Antibody Fv mutations against the acyltransferase YncA

Target, L-amino acid N-acyltransferase YncA from Halobacillus: MKIRKAKPEDVPAIAKVHVDAWLETYRGIVPDPYLNRLSYKKRERLWEENIKKYNISVIETEEDGVFGFATWDGGSSGGEYDSELSSLYILKKYHRQGAGRLLLSSTFRELKERGHRNLVVKVLSENPARYFYEKMGAEKVEEVSISVEGKRIMETIYSWKIDGREY

Starting Fv: VH: EVQLVESGGGLVQPGGSLRLSCAASGLTISNYYMSWVRQAPGKGLEWVSVFHRNSPFNNADSVKGRFTISRDNSKNTLYLQMNSLRAEDTAVYYCARLSSRSPSGVWGQGTTVTVSS VL: DIQMTQSPSSLSASVGDRVTITCRASQSIGTDLNWYQQKPGKAPKLLIYAASSLQSGVPSRFSGSGSGTDFTLTISSLQPEDFAIYYCQELDLFDYESTFGPGTKVDIK

In silico complex, binder last:
């Protein structure tokens, strides 16, 4: 497994990972008409613009190419945090093989080099991905109520300090 | 009471730039799916851009590469940076909280952008 | 991309009439469809969300129906204040894109 900064040429692969991760998550859970609206081309157009704004790392193998990516944004105006992890997606085939730890550790290293003091992530409280963040040493900051599609849903905010410790 | 108030519209020449603002009160914009929607004179409504809560922003194809949505959470304000403006961008621009599954539908009053030589 | 159409593009009706406006999506959108009313010089007002759910404060003479590709807004007994332009809107929950229909103008006869 190899981690590197994303290049514009990676946009199709990033879009594919994003859509495929959603299909893996929601197939059999939501009706197929909703899944049929997912589009690789639409996701490519979205990432063509977003790659210019976000810091993006990809993880790849020689066999399958890019199979995961992470995005973070620093210096959000007026935020109480100086960086945020906005995406972390890994194809299910590669889950529980350390890819998430590698991507996140690479993000911490880059944040430290740039002088960032903290990283936050927001995750739905019922999303099992929150346990990965806890295992990676994230500290729970708060839970907030949000409205998603007319339902009241809890969201958990986690943070890491970027102070030289290894996670 | 929830209010969205747009500002920053005006007259600009083709190729020019404007930055629209949407000040929110009675809601915290970082908790919601916030959008820009425009309406050209005598025409229908056109979605322009959306800020995602926990994911990438998205722009309509007609404005990709030219418009950038952003927010300032400390000011509870949404922005639309519009560059390389064209005559077809002439419209009233609305800030809105949109949802297909909840009783939301909060819209601002709109701000007018006119692109003319 | 989703194309949305509305029918008719305009209609004339009298107070008390039953009015029916249709909206069609180019592919299935489940029930992710809203209906808006817009009067001249005003922002759109949400009437119906989730295809059939009435927004708070909207009179019960408004109703929505449909799923998949075909949707209907019905005004059971048209009132003087209902002369406006009506828009349907789809909202993609995954891609966060939205498309409005072209609108249907309801005029007084």
């Amino acid at each position: 497994m190899k981690i590197r900064k994303a290049k514009p040429e990676d946009v199709p692969a990033i879009a594919k990972v994003h859509v495929d991760a959603w299909l893996e998550t929601y197939r059999g859970i939501v009706p197929d008409p909703y899944l049929n609206r997912l589009s690789y081309k639409k996701r490519e157009r979205l990432w063509e613009e977003n790659i210019k704004k976000y810091n993006i790392s990809v993880i790849e193998t020689e066999e399958d190419g890019v199979f995961g990516f992470a995005t973070w944004d620093g210096g959000s105006s007026g935020g109480e945090y100086d960086s945020e992890l906005s995406s972390l997606y890994i194809l299910k085939k590669y889950h529980r093989q350390g890819a998430g730890r590698l991507l996140l550790s690479s993000t911490f290293r880059e944040l430290k080099e740039r002088g960032h003091r903290n990283l936050v992530v927001k995750v739905l409280s019922e999303n099992p991905a929150r346990y990965f963040y806890e295992k990676m040493g994230a500290e729970k900051v708060e839970e907030v109520s949000i409205s998603v599609e007319g339902k009241r849903i809890m969201e958990t905010i986690y943070s890491w300090k970027i102070d030289g410790r290894e996670y | 009471e929830v209010q969205l108030v747009e500002s920053g519209g005006g007259l600009v020449q083709p190729g020019g730039s404007l930055r629209l603002s949407c000040a929110a009160s009675g809601l915290t914009i970082s908790n919601y799916y916030m959008s820009w929607v425009r309406q050209a004179p005598g025409k229908g409504l056109e979605w322009v851009s959306v800020f995602h809560r926990n994911s990438p922003f998205n722009n309509a194809d007609s404005v990709k590469g030219r418009f950038t949505i952003s927010r300032d959470n400390s000011k509870n304000t949404l922005y639309l940076q519009m560059n390389s403006l064209r005559a077809e961008d002439t419209a009233v621009y609305y800030c809105a909280r949109l949802s297909s599954r909840s009783p939301s539908g909060v819209w601002g009053q709109g701000t007018t952008v006119t692109v003319s030589s | 991309d989703i194309q949305m159409t509305q029918s008719p593009s305009s209609l004339s009706a009298s107070v008390g009439d039953r009015v029916t406006i249709t909206c069609r999506a180019s592919q299935s959108i489940g029930t992710d469809l809203n209906w808006y009313q817009q009067k001249p010089g005003k922002a759109p007002k949400l009437l119906i969300y989730a295809a059939s759910s009435l927004q708070s404060g909207v009179p019960s003479r408004f109703s929505g129906s449909g799923s998949g590709t075909d949707f209907t807004l019905t005004i059971s007994s048209l009132q003087p204040e209902d002369f406006a332009i009506y828009y349907c809107q789809e909202l993609d929950l995954f891609d966060y894109e939205s498309t409005f229909g072209p609108g249907t103008k309801v005029d007084i006869k």

The site was largely helical. The heavy chain's CDR-H2 lay against target L46 to K53 and reached strand residues I146 and E155, while CDR-H3 met target loop residue E149. The light chain's CDR-L3 faced a hydrophobic patch around target W22, Y34 and L38, beside the basic R37, K42 and R43. Numbering is sequential along each chain.

All structures and effects were computed, not measured, with each effect drawn from comparing predicted interfaces. Each candidate was built on the best design so far, the incumbent, and judged against it.

1. Heavy S55A + light F94L made predicted binding far weaker. Light F94 had packed against target W22, Y26, Y34 and L38, whereas heavy S55 only grazed target Y54. The candidate could not be placed reliably, and neither mutation could be blamed alone.

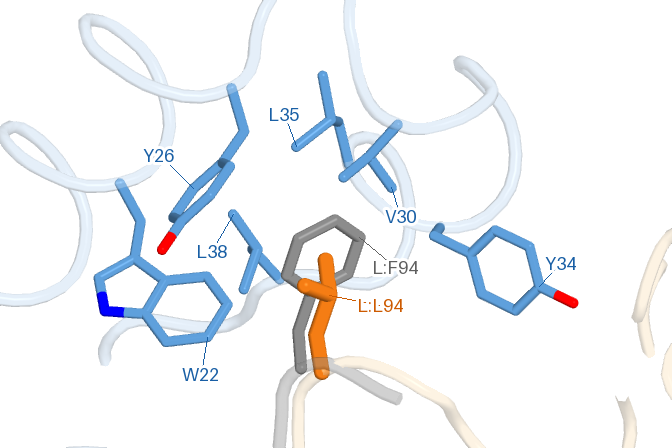
Light F94L near target W22, Y34 and L38, with the old side chain gray, the new one orange and target residues blue. These views use one predicted model apiece and draw its polar contacts as dashes; the discussion ignores those that don't recur across predictions.

2. With heavy R53N + P56T, predicted binding was much weaker. Heavy R53 had formed a salt bridge with target E155, and heavy P56 had rested on target L46, W47 and N50. No dependable pose emerged; losing the charge, or putting a polar group on that largely hydrophobic surface, may have been responsible.

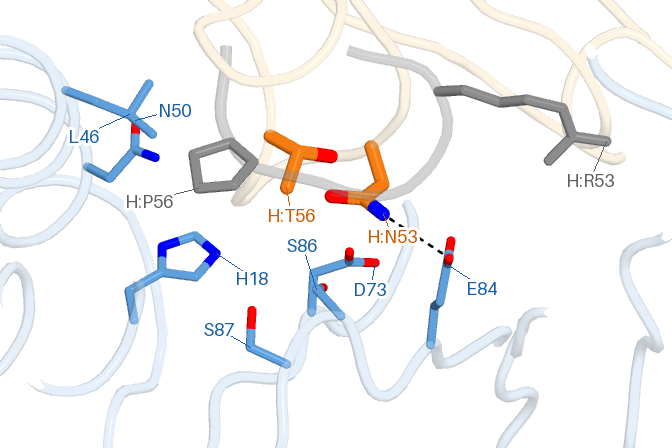
Heavy R53N and P56T with target H18, L46, N50 and E84.

3. Heavy H52R + light L91R weakened predicted binding sharply. Heavy H52 had no consistent target contact, and light L91 only brushed target R37. The new pose was uncertain, though extra positive charge plausibly suited this basic surface poorly.

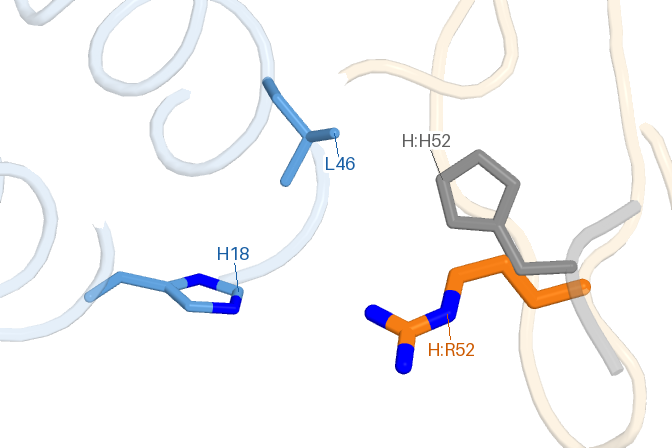
Heavy H52R, overlaid on the earlier pose, near target H18 and L46.

4. Predicted binding was far weaker for heavy S100Y + light G30K. Neither original residue had touched the target consistently, and the candidate had no trustworthy placement, so the contacts left this unexplained.

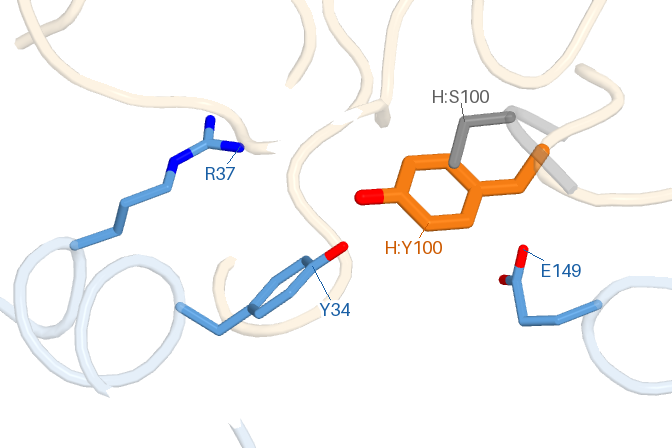
Heavy S100Y, overlaid on the earlier pose, with target Y34, R37 and E149.

5. Light I29Q gave weaker predicted binding. The isoleucine had packed against target R37, and the glutamine's position could not be established. A polar amide may have served less well against the arginine's aliphatic stem, or in supporting CDR-L1.

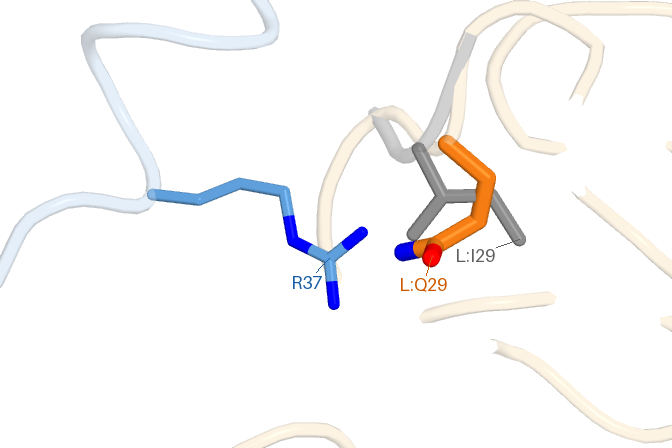
Light I29Q, overlaid on the earlier pose, beside target R37.

6. Heavy S30W left predicted binding about the same. The serine had no regular partner, while the tryptophan lay against target E84, V120, K122 and I157, with a backbone hydrogen bond to K122. This added surface brought no clear benefit, and the mutation was not kept.

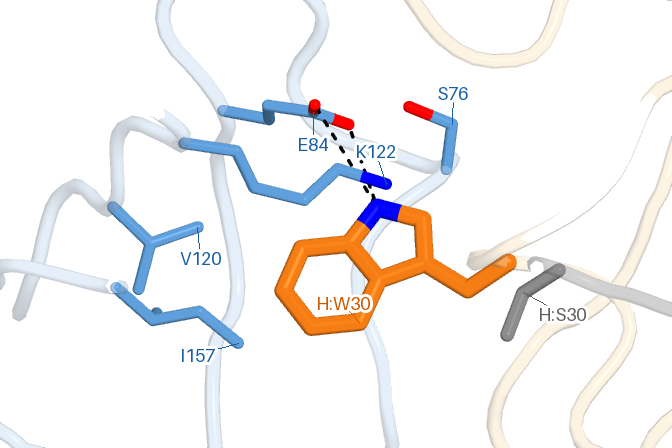
Heavy S30W with target E84, V120, K122 and I157.

7. For heavy N54G + light L93Y, predicted binding was weaker. Heavy N54 had hydrogen-bonded to target E155, and light L93 had skimmed target E149. Glycine could loosen CDR-H2 and tyrosine could crowd CDR-L3, but the uncertain pose settled neither possibility.

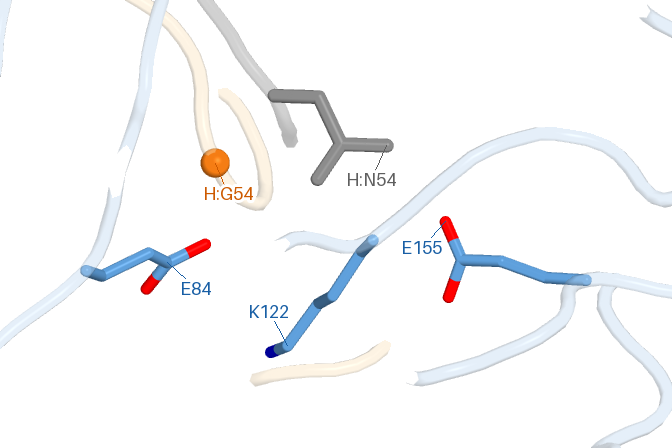
Heavy N54G, overlaid on the earlier pose, near target E84, K122 and E155.

8. Light D95Y weakened predicted binding. The aspartate had made salt bridges with target K42 and R43, and the candidate yielded no reliable pose. A bulky, rigid ring may have fitted poorly among these long polar side chains.

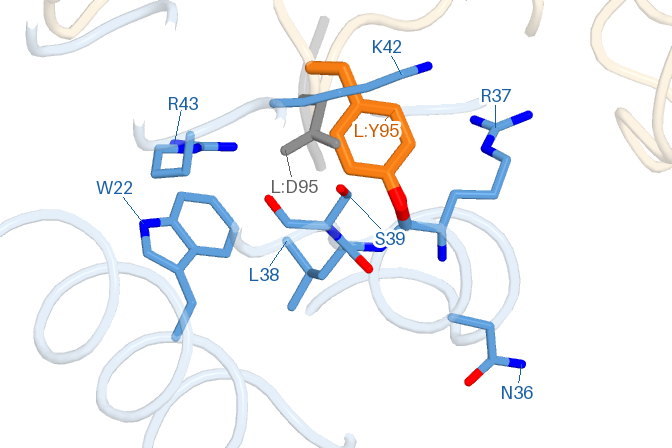
Light D95Y among target R37, L38, K42 and R43.

9. Predicted binding became weaker with heavy F57T. The phenylalanine had lain across target E49, N50 and K53, with a backbone hydrogen bond to N50. The new placement was doubtful, but a short, branched side chain probably could not cover that helix face.

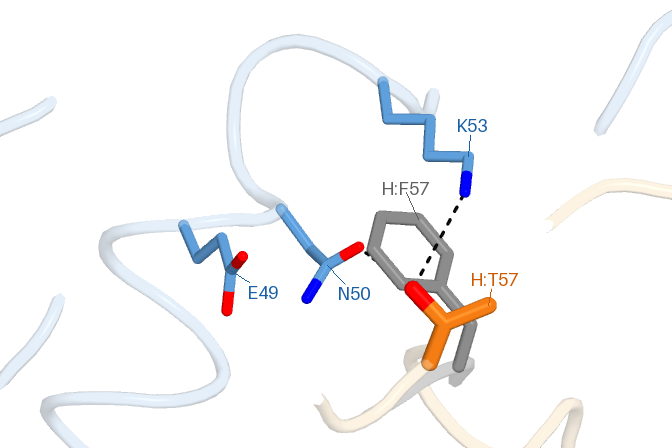
Heavy F57T beside target E49, N50 and K53.

10. Light L91F + F94R produced far weaker predicted binding, with no credible pose. Light L91 had been marginal to target R37, but light F94 had occupied the hydrophobic patch. Putting a charge there, near target R37 and R43, was a plausible cause, though not an isolated one.

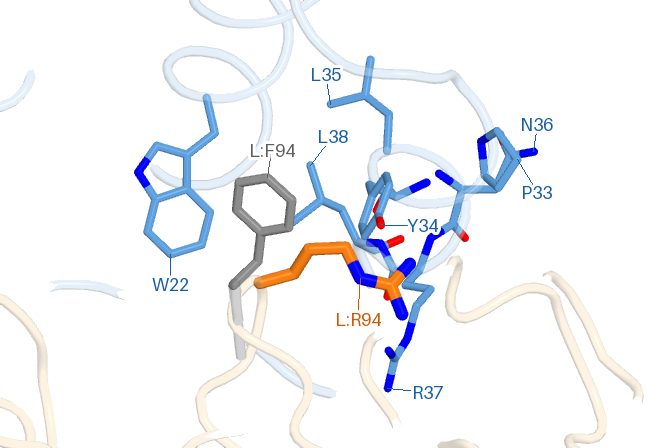
Light F94R, overlaid on the earlier pose, with target W22, Y34, R37 and L38.

11. Light L93F + F94I left predicted binding essentially unchanged. Light F93, like the leucine, only grazed target E149. Light I94 gave up target W22 and Y26 but retained Y34, L38 and the backbone hydrogen bond to R43. An aromatic ring at light 94 thus seemed dispensable in this pairing. The incumbent stayed.

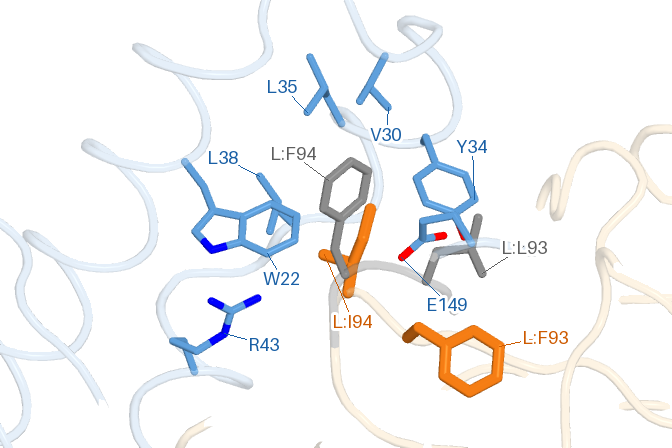
Light L93F and F94I with target W22, Y34, L38, R43 and E149.

12. Heavy Y32L + light S28A made predicted binding much weaker. Heavy Y32 had only brushed target S147, as light S28 had target P33 and R37. Such faint contacts did not explain the loss, and the new pose was unresolved.

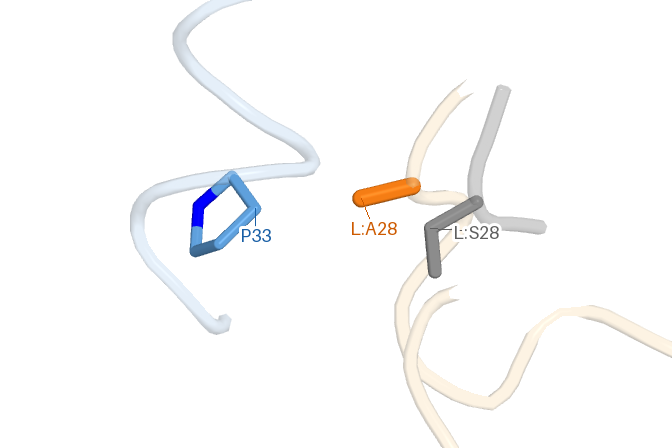
Light S28A near target P33.

13. Light D95Q strengthened predicted binding and became the incumbent. In place of the aspartate's salt bridges to target K42 and R43, the glutamine hydrogen-bonded to target R43 and the R37 backbone, and lay against R37 and L38. Its longer, neutral side chain can donate as well as accept hydrogen bonds, which apparently outweighed the lost charge pairing, including that of light D1 with target R45 and light E90 with target R37.

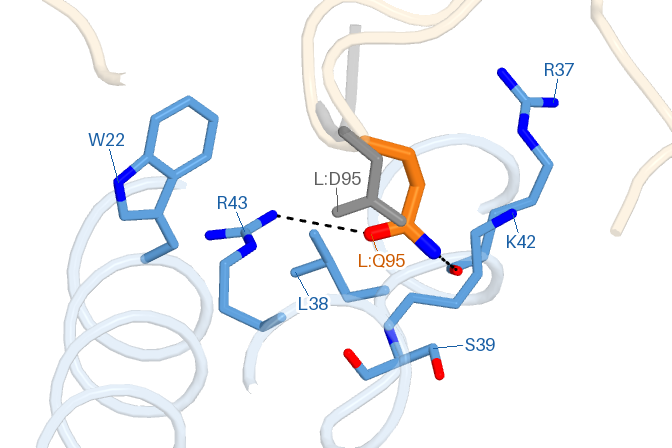
Light D95Q among target R37, L38, K42 and R43.

14. Predicted binding was far stronger with heavy P56L, which was carried forward. The proline had contacted target L46, W47 and N50; the leucine kept W47 and N50 and exchanged L46 for Y54. Neighboring heavy S55 gained hydrogen bonds to target E84 and the Y54 position. Greater hydrophobic reach and a less constrained backbone may both have helped CDR-H2 settle.

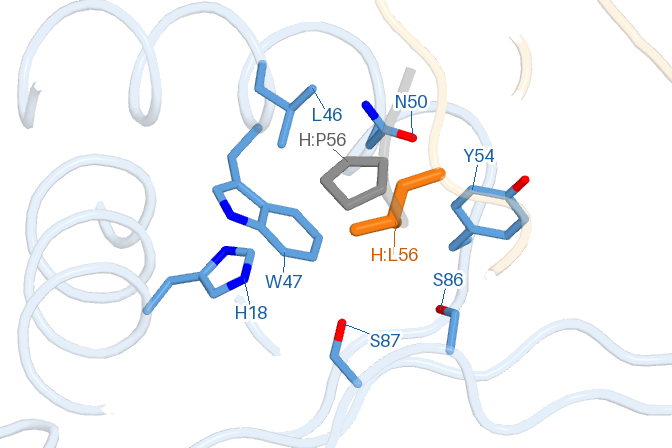
Heavy P56L with target L46, W47, N50 and Y54.

15. Heavy S55G + light G30L gave stronger predicted binding, and both joined the incumbent. Heavy G55 kept the backbone hydrogen bond to target Y54 but lost the bond to E84. Light G30 had by now formed a backbone hydrogen bond to target E149; the leucine instead nestled against target P31, P33 and Y34. Heavy S99 and S102 picked up target E149, while heavy L56 and F57 lost their packing with target Y54. The leucine's hydrophobic cover was a plausible contributor, but neither mutation was tested alone.

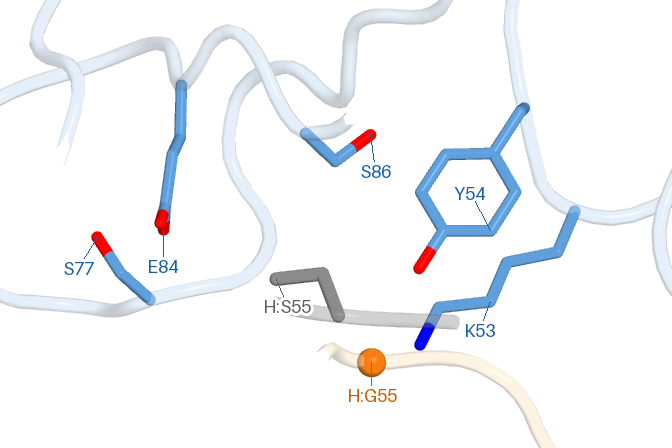
Heavy S55G near target K53, Y54 and E84.

16. With heavy F57I, predicted binding was weaker. The isoleucine preserved contact with target K53 and the backbone hydrogen bond to N50, but lost the ring's packing against E49 and N50. Together with the threonine result, this suggested a need for a broad side chain, beyond hydrophobicity alone.

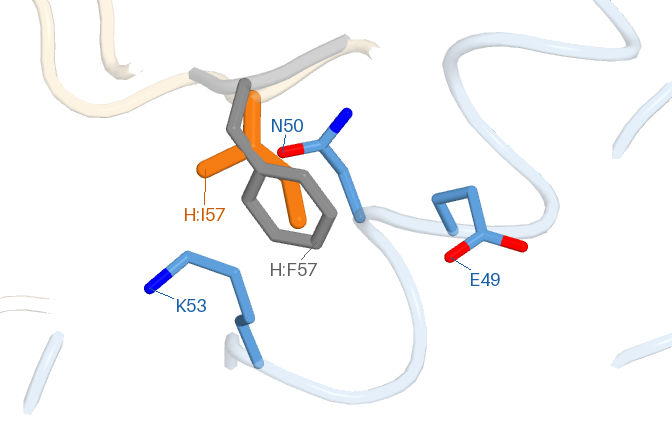
Heavy F57I beside target E49, N50 and K53.

17. Heavy N54D made no appreciable difference to predicted binding and was not adopted. The asparagine no longer had a stable target partner, and the aspartate only skimmed target S86. Elsewhere, heavy L56 regained target Y54 while heavy S99 and S102 lost target E149, changes that may have offset each other.

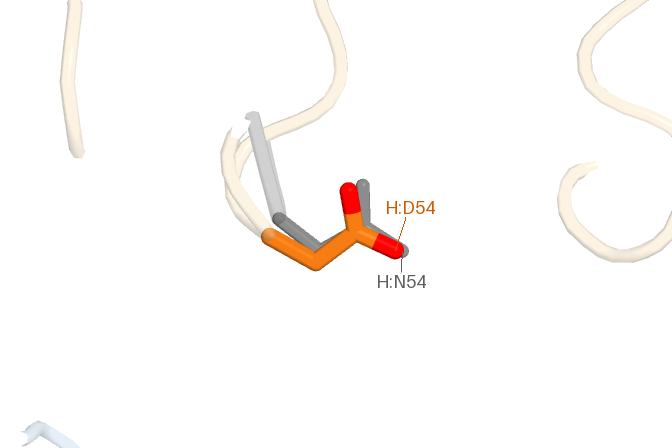
Heavy N54D, with no target residue close enough to be drawn.

The best design was candidate 15, carrying heavy S55G + P56L and light G30L + D95Q. Its interface was confidently modelled, and its predicted binding was far stronger than that of the starting Fv.

Final Fv: VH: EVQLVESGGGLVQPGGSLRLSCAASGLTISNYYMSWVRQAPGKGLEWVSVFHRNGLFNNADSVKGRFTISRDNSKNTLYLQMNSLRAEDTAVYYCARLSSRSPSGVWGQGTTVTVSS VL: DIQMTQSPSSLSASVGDRVTITCRASQSILTDLNWYQQKPGKAPKLLIYAASSLQSGVPSRFSGSGSGTDFTLTISSLQPEDFAIYYCQELDLFQYESTFGPGTKVDIK

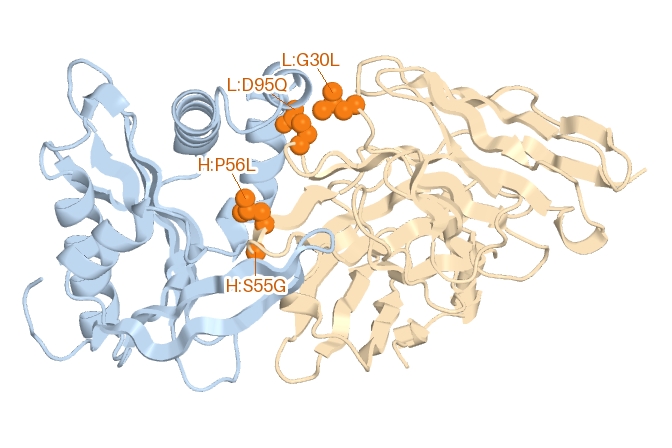
The final complex, with the target pale blue, the Fv pale orange and side chains differing from the start as orange spheres.

Overall, the predictions favored leucine at heavy 56 against target W47 and N50, a broad aromatic at heavy 57 across target E49, N50 and K53, and glutamine at light 95 bonding to target R43 and the R37 backbone. Light 94 appeared to need a hydrophobic side chain against target Y34, either phenylalanine or, alongside light F93, isoleucine. Light L30 on target P31, P33 and Y34 was favored together with heavy G55.

The final model also held salt bridges from heavy R53 to target E155, light D92 to target R37 and light E97 to target K42, with CDR-H3 gathered on target E149, though none of these was tested alone. The predictions argued against short, branched residues at heavy 57, tyrosine at light 95 and glutamine at light 29. Less certainly, since those mutations came in pairs, they disfavored new positive charges facing the basic surface around target R37 and R43.